User: A methionine at the very start of the target chain lies in the site this nanobody covers. The target is a DUF5678 domain-containing protein from a Planctomycetota bacterium, possibly just one domain of it.

Target sequence: MISAEFRANRQNFPEAELEKYRGHWVAFRADGRSIIAHAATIEDLQQRLAEQSHKPDEVVVERVLDEDSCLGAEEL

Starting nanobody: QVQLVESGGGLVQTGDSLRLSCAASGRTDSILSMGWFRQAPGKERELVAAINFIFGTTYYADFAKGRFTISRDNAKNMLYLRMSSLKPEDTAVYYCAASRYSLLSLNRRDYDYWGQGTQVTVSS

What surrounds that methionine?

Expert: The target's M1 and I2 lie near a helix carrying F6 and R7, and a strand running from V59 to R63. W25, I42, Q46, P56 and D57 extend the site. Numbering is sequential along each chain, not by an antibody scheme. All structures and outcomes here are computed, not measured. Each trial is compared with the template, the best design so far.

User: The first trial is L32I+Y101E+S102H. What do the original residues touch?

Expert: In CDR1, L32 rests against the target's W25, V61 and E62. In CDR3, Y101 contacts I2, F6, V60 and E62, while S102 hydrogen-bonds to the backbone of V61. The variant underperforms badly in silico, with no reliable placement on the target. Putting a carboxylate near E62 and crowding the serine's position are plausible causes, but the edits cannot be separated.

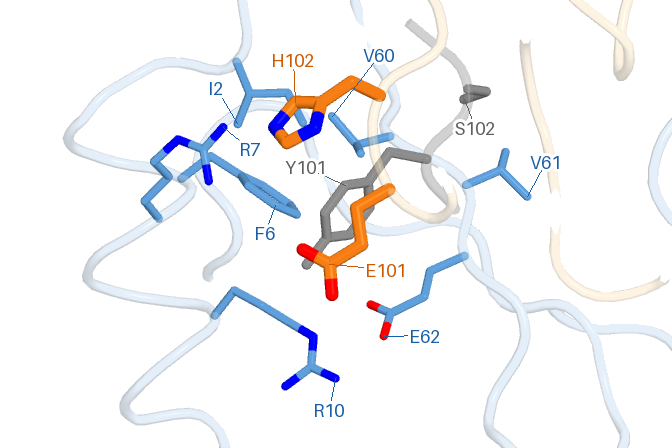
S102H and Y101E laid onto the earlier pose near I2, F6, V61 and E62, with old side chains gray, new ones orange and target residues blue. The close-ups each come from a single predicted structure, whose polar contacts are dashed; the discussion ignores those that don't recur across predictions.

User: What about R100D, in CDR3?

Expert: R100 only grazes the target's V61, E62 and R63. Even so, the edit comes out far behind in the prediction, and the model finds no dependable pose. Such light contacts do not explain this. Aspartate may repel E62, or the arginine may support the loop's shape.

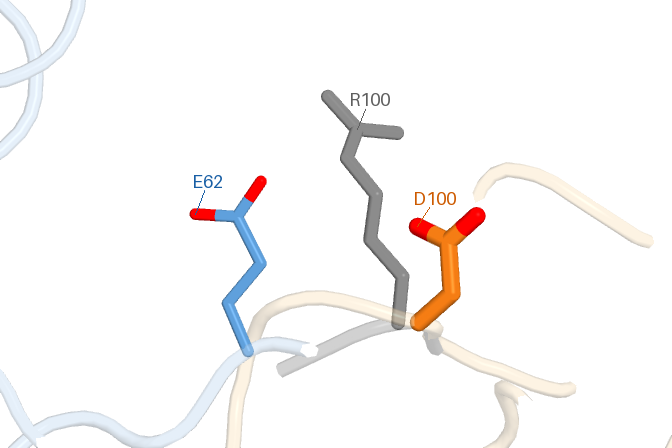
R100D laid onto the earlier pose, beside the target's E62.

User: How does I31V+I54L+L103T fare?

Expert: I31 in CDR1 has no lasting target contact. I54 in CDR2 touches V61 and forms a backbone hydrogen bond with Q46, and L103 in CDR3 touches I2. The combination outperforms the start in silico and becomes the template.

V31 remains out of contact, while L54 adds packing against I42 and Q46. T103 lies against M1, I2 and V60 and hydrogen-bonds to the backbone of V59. The binder's Y59 now reaches M1, and L104 pairs backbones with I2, though it leaves P56 and CDR1 sheds some contact. A closer fit around the target's N-terminus may help, but no single edit can take the credit.

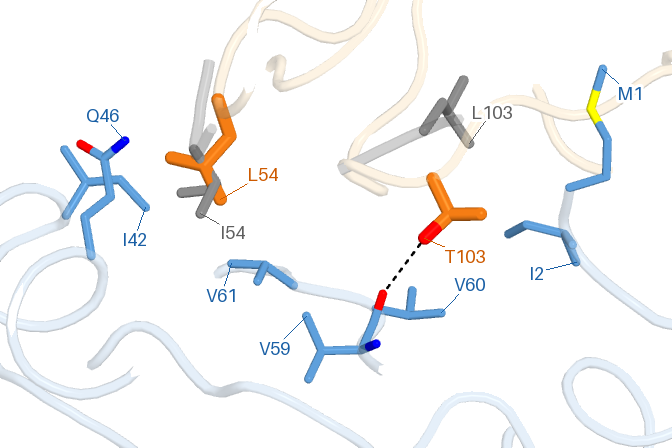
I54L and L103T with the target's M1, I2, I42, Q46 and V59 to V61.

User: That threonine sits against M1, I2 and V60 and bonds to V59. What happens with T103Q?

Expert: Glutamine comes out ahead in the prediction and is carried forward. It keeps those contacts and adds hydrogen bonds to the backbones of the target's M1 and D57. Its longer side chain probably fills the space better while bringing the amide within reach of both.

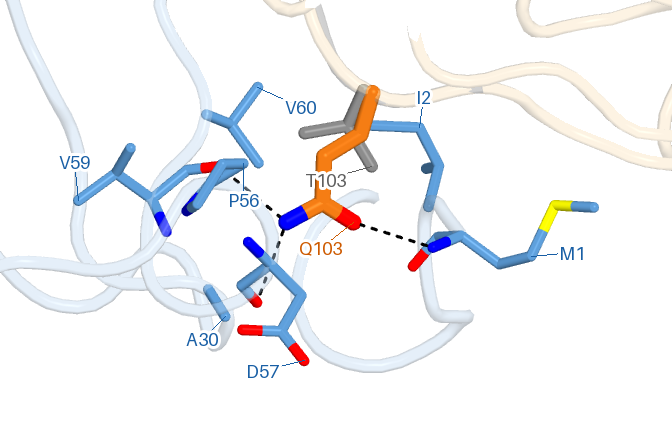
T103Q among the target's M1, I2, D57, V59 and V60.

User: And L104P, next door?

Expert: L104 touches the target's M1 and shares a backbone hydrogen bond with I2. Proline outperforms it in silico, so L104P joins the template. Both interactions survive, the bond presumably through the carbonyl, since proline has no backbone NH. In CDR2, F55 now meets the target's V59 and T57 meets P56, while R100 is no longer close to the like-charged R10. The ring may hold CDR3 in a shape that seats the whole nanobody better.

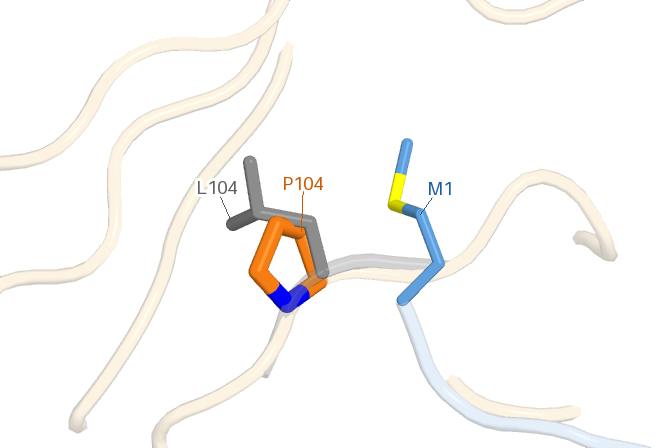
L104P beside the target's M1.

User: The binder's Y59, in CDR2, also lies against M1. What does Y59L do?

Expert: It comes out behind in the prediction, so tyrosine stays. Leucine still touches the target's M1, but P104 loses it and T57 loses P56. The broad aromatic ring may be what holds the methionine against CDR3.

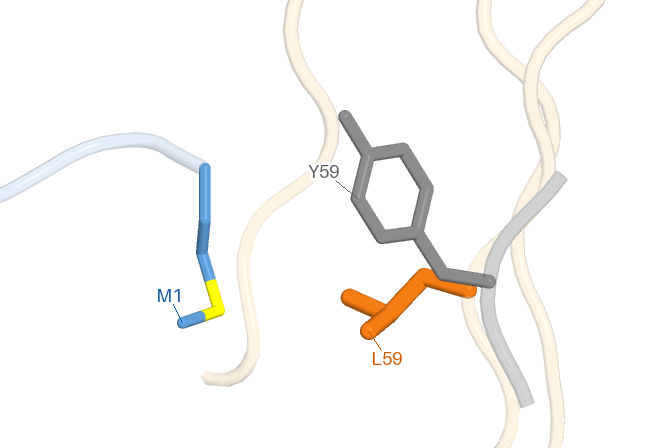
Y59L beside the target's M1.

User: What follows from L54T?

Expert: L54 contacts the target's I42, Q46 and V61, with a backbone hydrogen bond to Q46. Threonine finishes about level in silico, and the template keeps leucine. The bond and the V61 contact remain, but the packing against I42 and Q46 goes. Elsewhere L32 gains E62 and Y101 gains R10. Either these compensate or leucine's extra reach matters little.

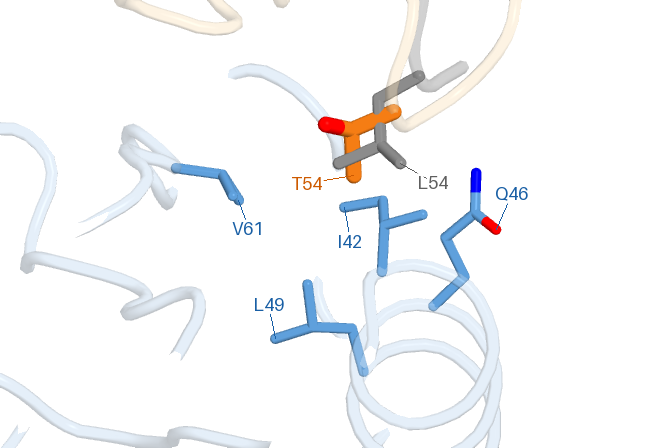
L54T near the target's I42, Q46, L49 and V61.

User: How about R27Y+L32F+L54Q?

Expert: R27 in CDR1 just brushes the target's L71, L32 sits on W25 and V61, and L54 spans I42, Q46 and V61. This trial underperforms the template by a wide margin in silico. Y27 makes no stable contact, F32 trades V61 for I42, and Q54 only touches Q46, without the backbone bond. F55 and T57 also lose their contacts with V59 and P56. Uncovering the nonpolar V61 from both sides is a likely cost, though no edit is isolated.

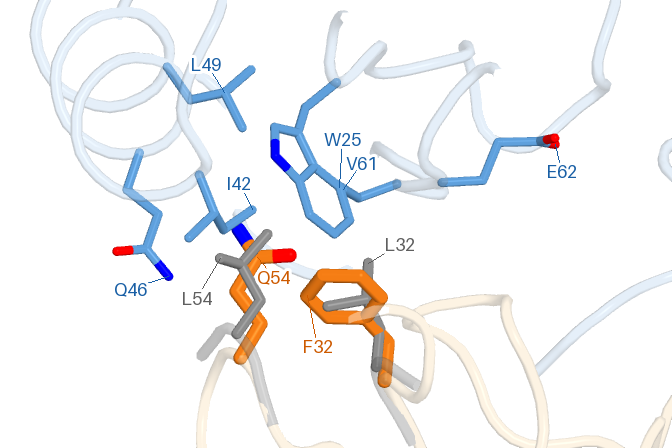
L54Q and L32F around the target's W25, I42, Q46 and V61.

User: What is the result of S102W?

Expert: S102 nestles against the target's V61, and both its backbone and its hydroxyl hydrogen-bond to that residue's main chain. Tryptophan comes out far behind in the prediction, with no trustworthy pose. There is probably no room for a large ring where the backbones meet, and the hydroxyl is lost too. That would also fit the earlier variant containing S102H.

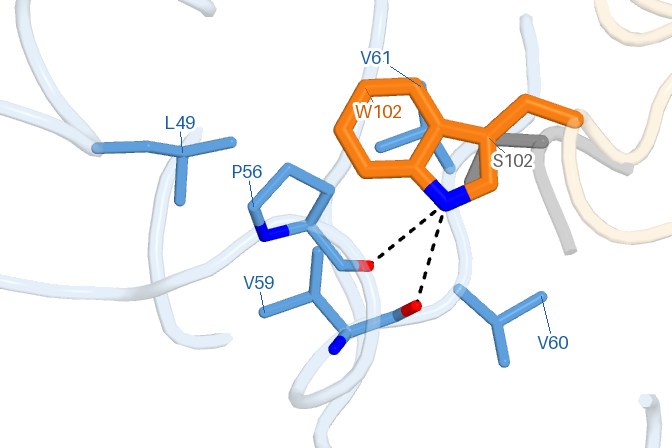
S102W near the target's L49, P56 and V59 to V61.

User: And Q103M?

Expert: Q103 lies against the target's M1, I2, D57 and V60 and bonds to the backbones of M1, D57 and V59. The prediction puts methionine roughly even with it, so glutamine remains. Methionine keeps the packing without any of those hydrogen bonds. This suggests that a long, flexible shape matters most, or that nonpolar burial makes up for the bonds.

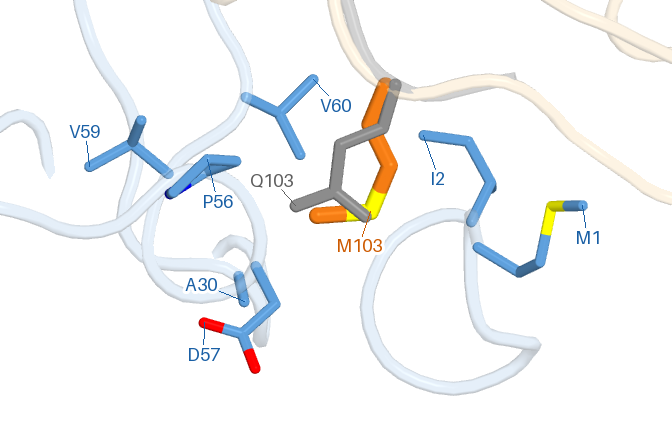
Q103M among the target's M1, I2, D57, V59 and V60.

User: R109 in CDR3 touches the target's R7, which carries the same charge. What does R109I do?

Expert: It makes little difference in silico and is not adopted. Isoleucine still touches R7 and removes the pairing of positive charges. That repulsion may be mild, perhaps because the binder's D110 forms a salt bridge with R7.

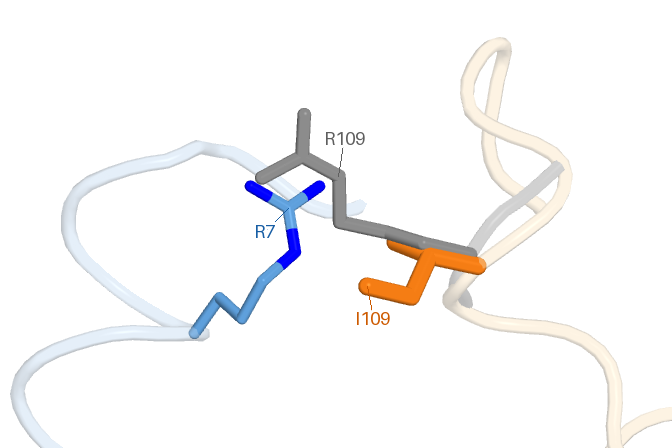
R109I beside the target's R7.

User: What about P104I?

Expert: P104 contacts the target's M1 and pairs backbones with I2. Isoleucine underperforms it in silico, so proline stays. The local interactions are the same, but T57 leaves P56 and R100 is again near the target's R10. As with leucine, the difference seems to lie in loop shape more than in direct contact.

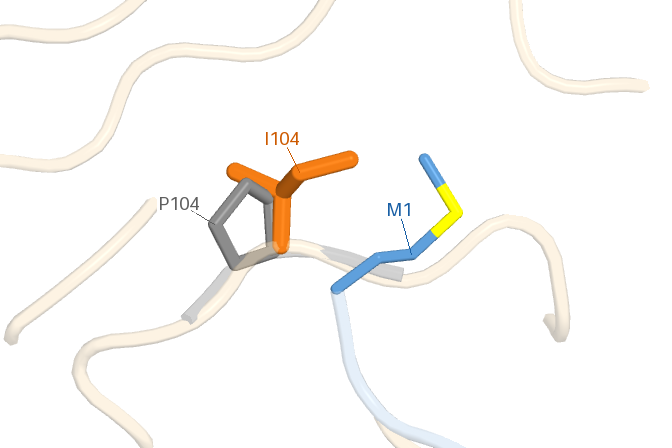
P104I beside the target's M1.

User: How does Y59I+P104L+N107D turn out?

Expert: The binder's Y59 and P104 both touch M1, and N107 in CDR3 only skims R7. The set comes out behind in the prediction and is dropped. D107 gains a salt bridge with R7, I59 keeps M1, and Q103 adds packing against the target's V59. However, L104 keeps only its bond to I2, L54 loses Q46, F55 loses V59, and R100 approaches R10. Giving up both tyrosine and proline probably outweighs any gain from the bridge, whose own value is unknown.

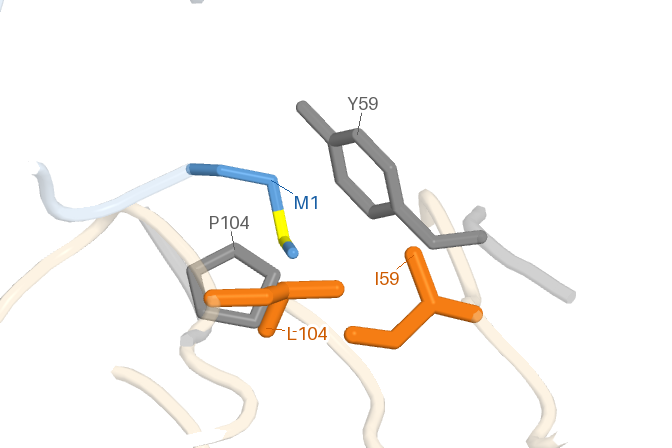
P104L and Y59I around the target's M1.

User: And Q103F?

Expert: Q103 reaches between the target's M1, I2, D57 and V60, bonding to the surrounding backbone. With phenylalanine, the design underperforms severely in silico and has no convincing pose. Since methionine is tolerated, lost hydrogen bonds alone are an unlikely cause. The rigid, wide ring probably does not fit.

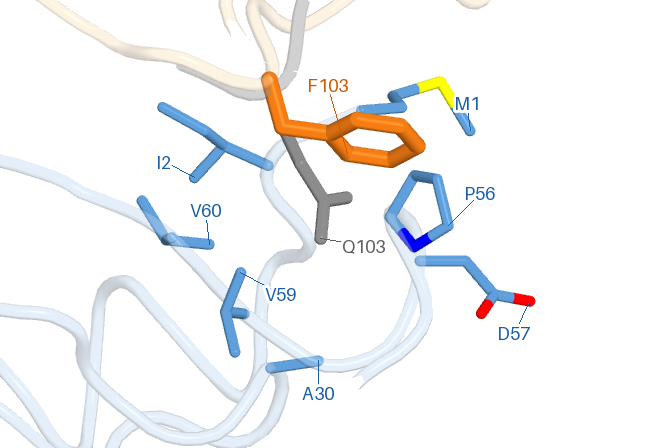
Q103F with the target's M1, I2, D57, V59 and V60.

User: What does Y59M give?

Expert: The binder's Y59 lies against the target's M1. Methionine comes out behind in the prediction, and tyrosine is retained. M59 touches M1, but P104 no longer does, just as with Y59L. Being hydrophobic seems insufficient here, and tyrosine's flat face may be the better support.

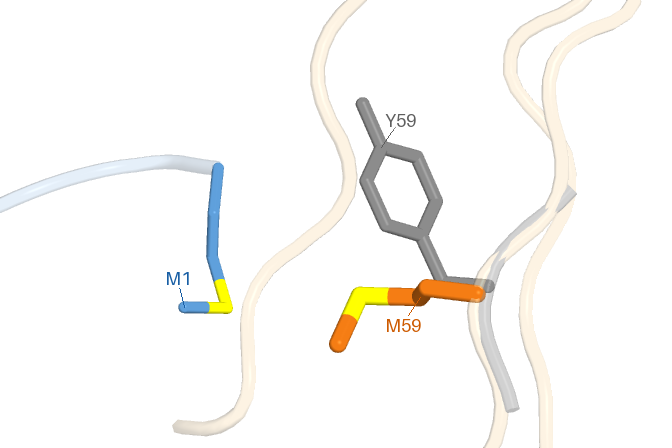
Y59M beside the target's M1.

User: L106 in CDR3 touches M1 as well. What about L106I?

Expert: The two are about tied in silico, leaving the template unchanged. Isoleucine keeps the contact with the target's M1, so this position appears to accept either branching pattern.

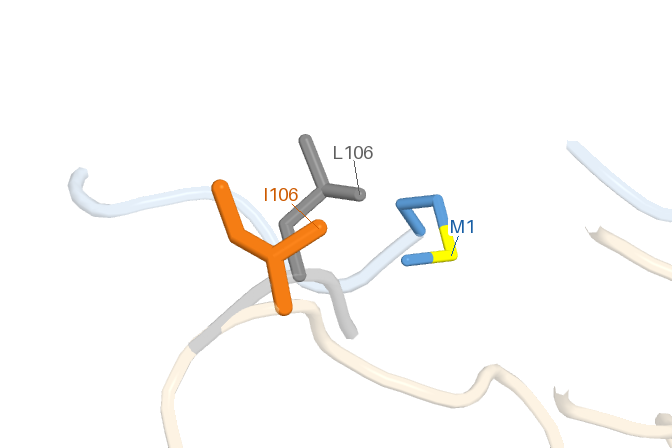
L106I beside the target's M1.

User: Which design is best overall?

Expert: The one carrying I31V+I54L+L103Q+L104P. It comes out far ahead of the start in the prediction, with a confidently modelled interface, though whether it really binds is unknown.

Final nanobody: QVQLVESGGGLVQTGDSLRLSCAASGRTDSVLSMGWFRQAPGKERELVAAINFLFGTTYYADFAKGRFTISRDNAKNMLYLRMSSLKPEDTAVYYCAASRYSQPSLNRRDYDYWGQGTQVTVSS

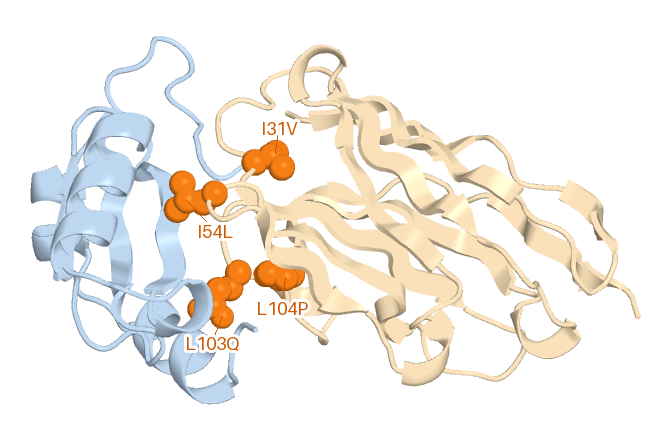
The final complex, with the target pale blue, the binder pale orange and the side chains that differ from the start as orange spheres.

User: So what does this target want from a binder?

Expert: The predictions favor a CDR3 that hydrogen-bonds to the target's backbone at I2 and V61. That means a small serine at binder position 102, a long, flexible glutamine or methionine at 103, and proline at 104. Around the target's M1, they favor tyrosine at 59, with leucine or isoleucine at 106.

The best design also covers I2, F6 and V60 with Y101, W25 and V61 with L32, and P56 and V59 with F55. Leucine or threonine serves at 54, each keeping the backbone bond to Q46. D29 and D110 pair with the target's R63 and R7, although no trial tests those bridges, and removing the positive charge at 109 brings no predicted gain.

The predictions argue against bulky rings at 102 and 103, aspartate in place of R100, and aliphatic substitutes for Y59 or P104. Combined edits that put an acid at 101 or pull positions 32 and 54 off V61 also fare poorly.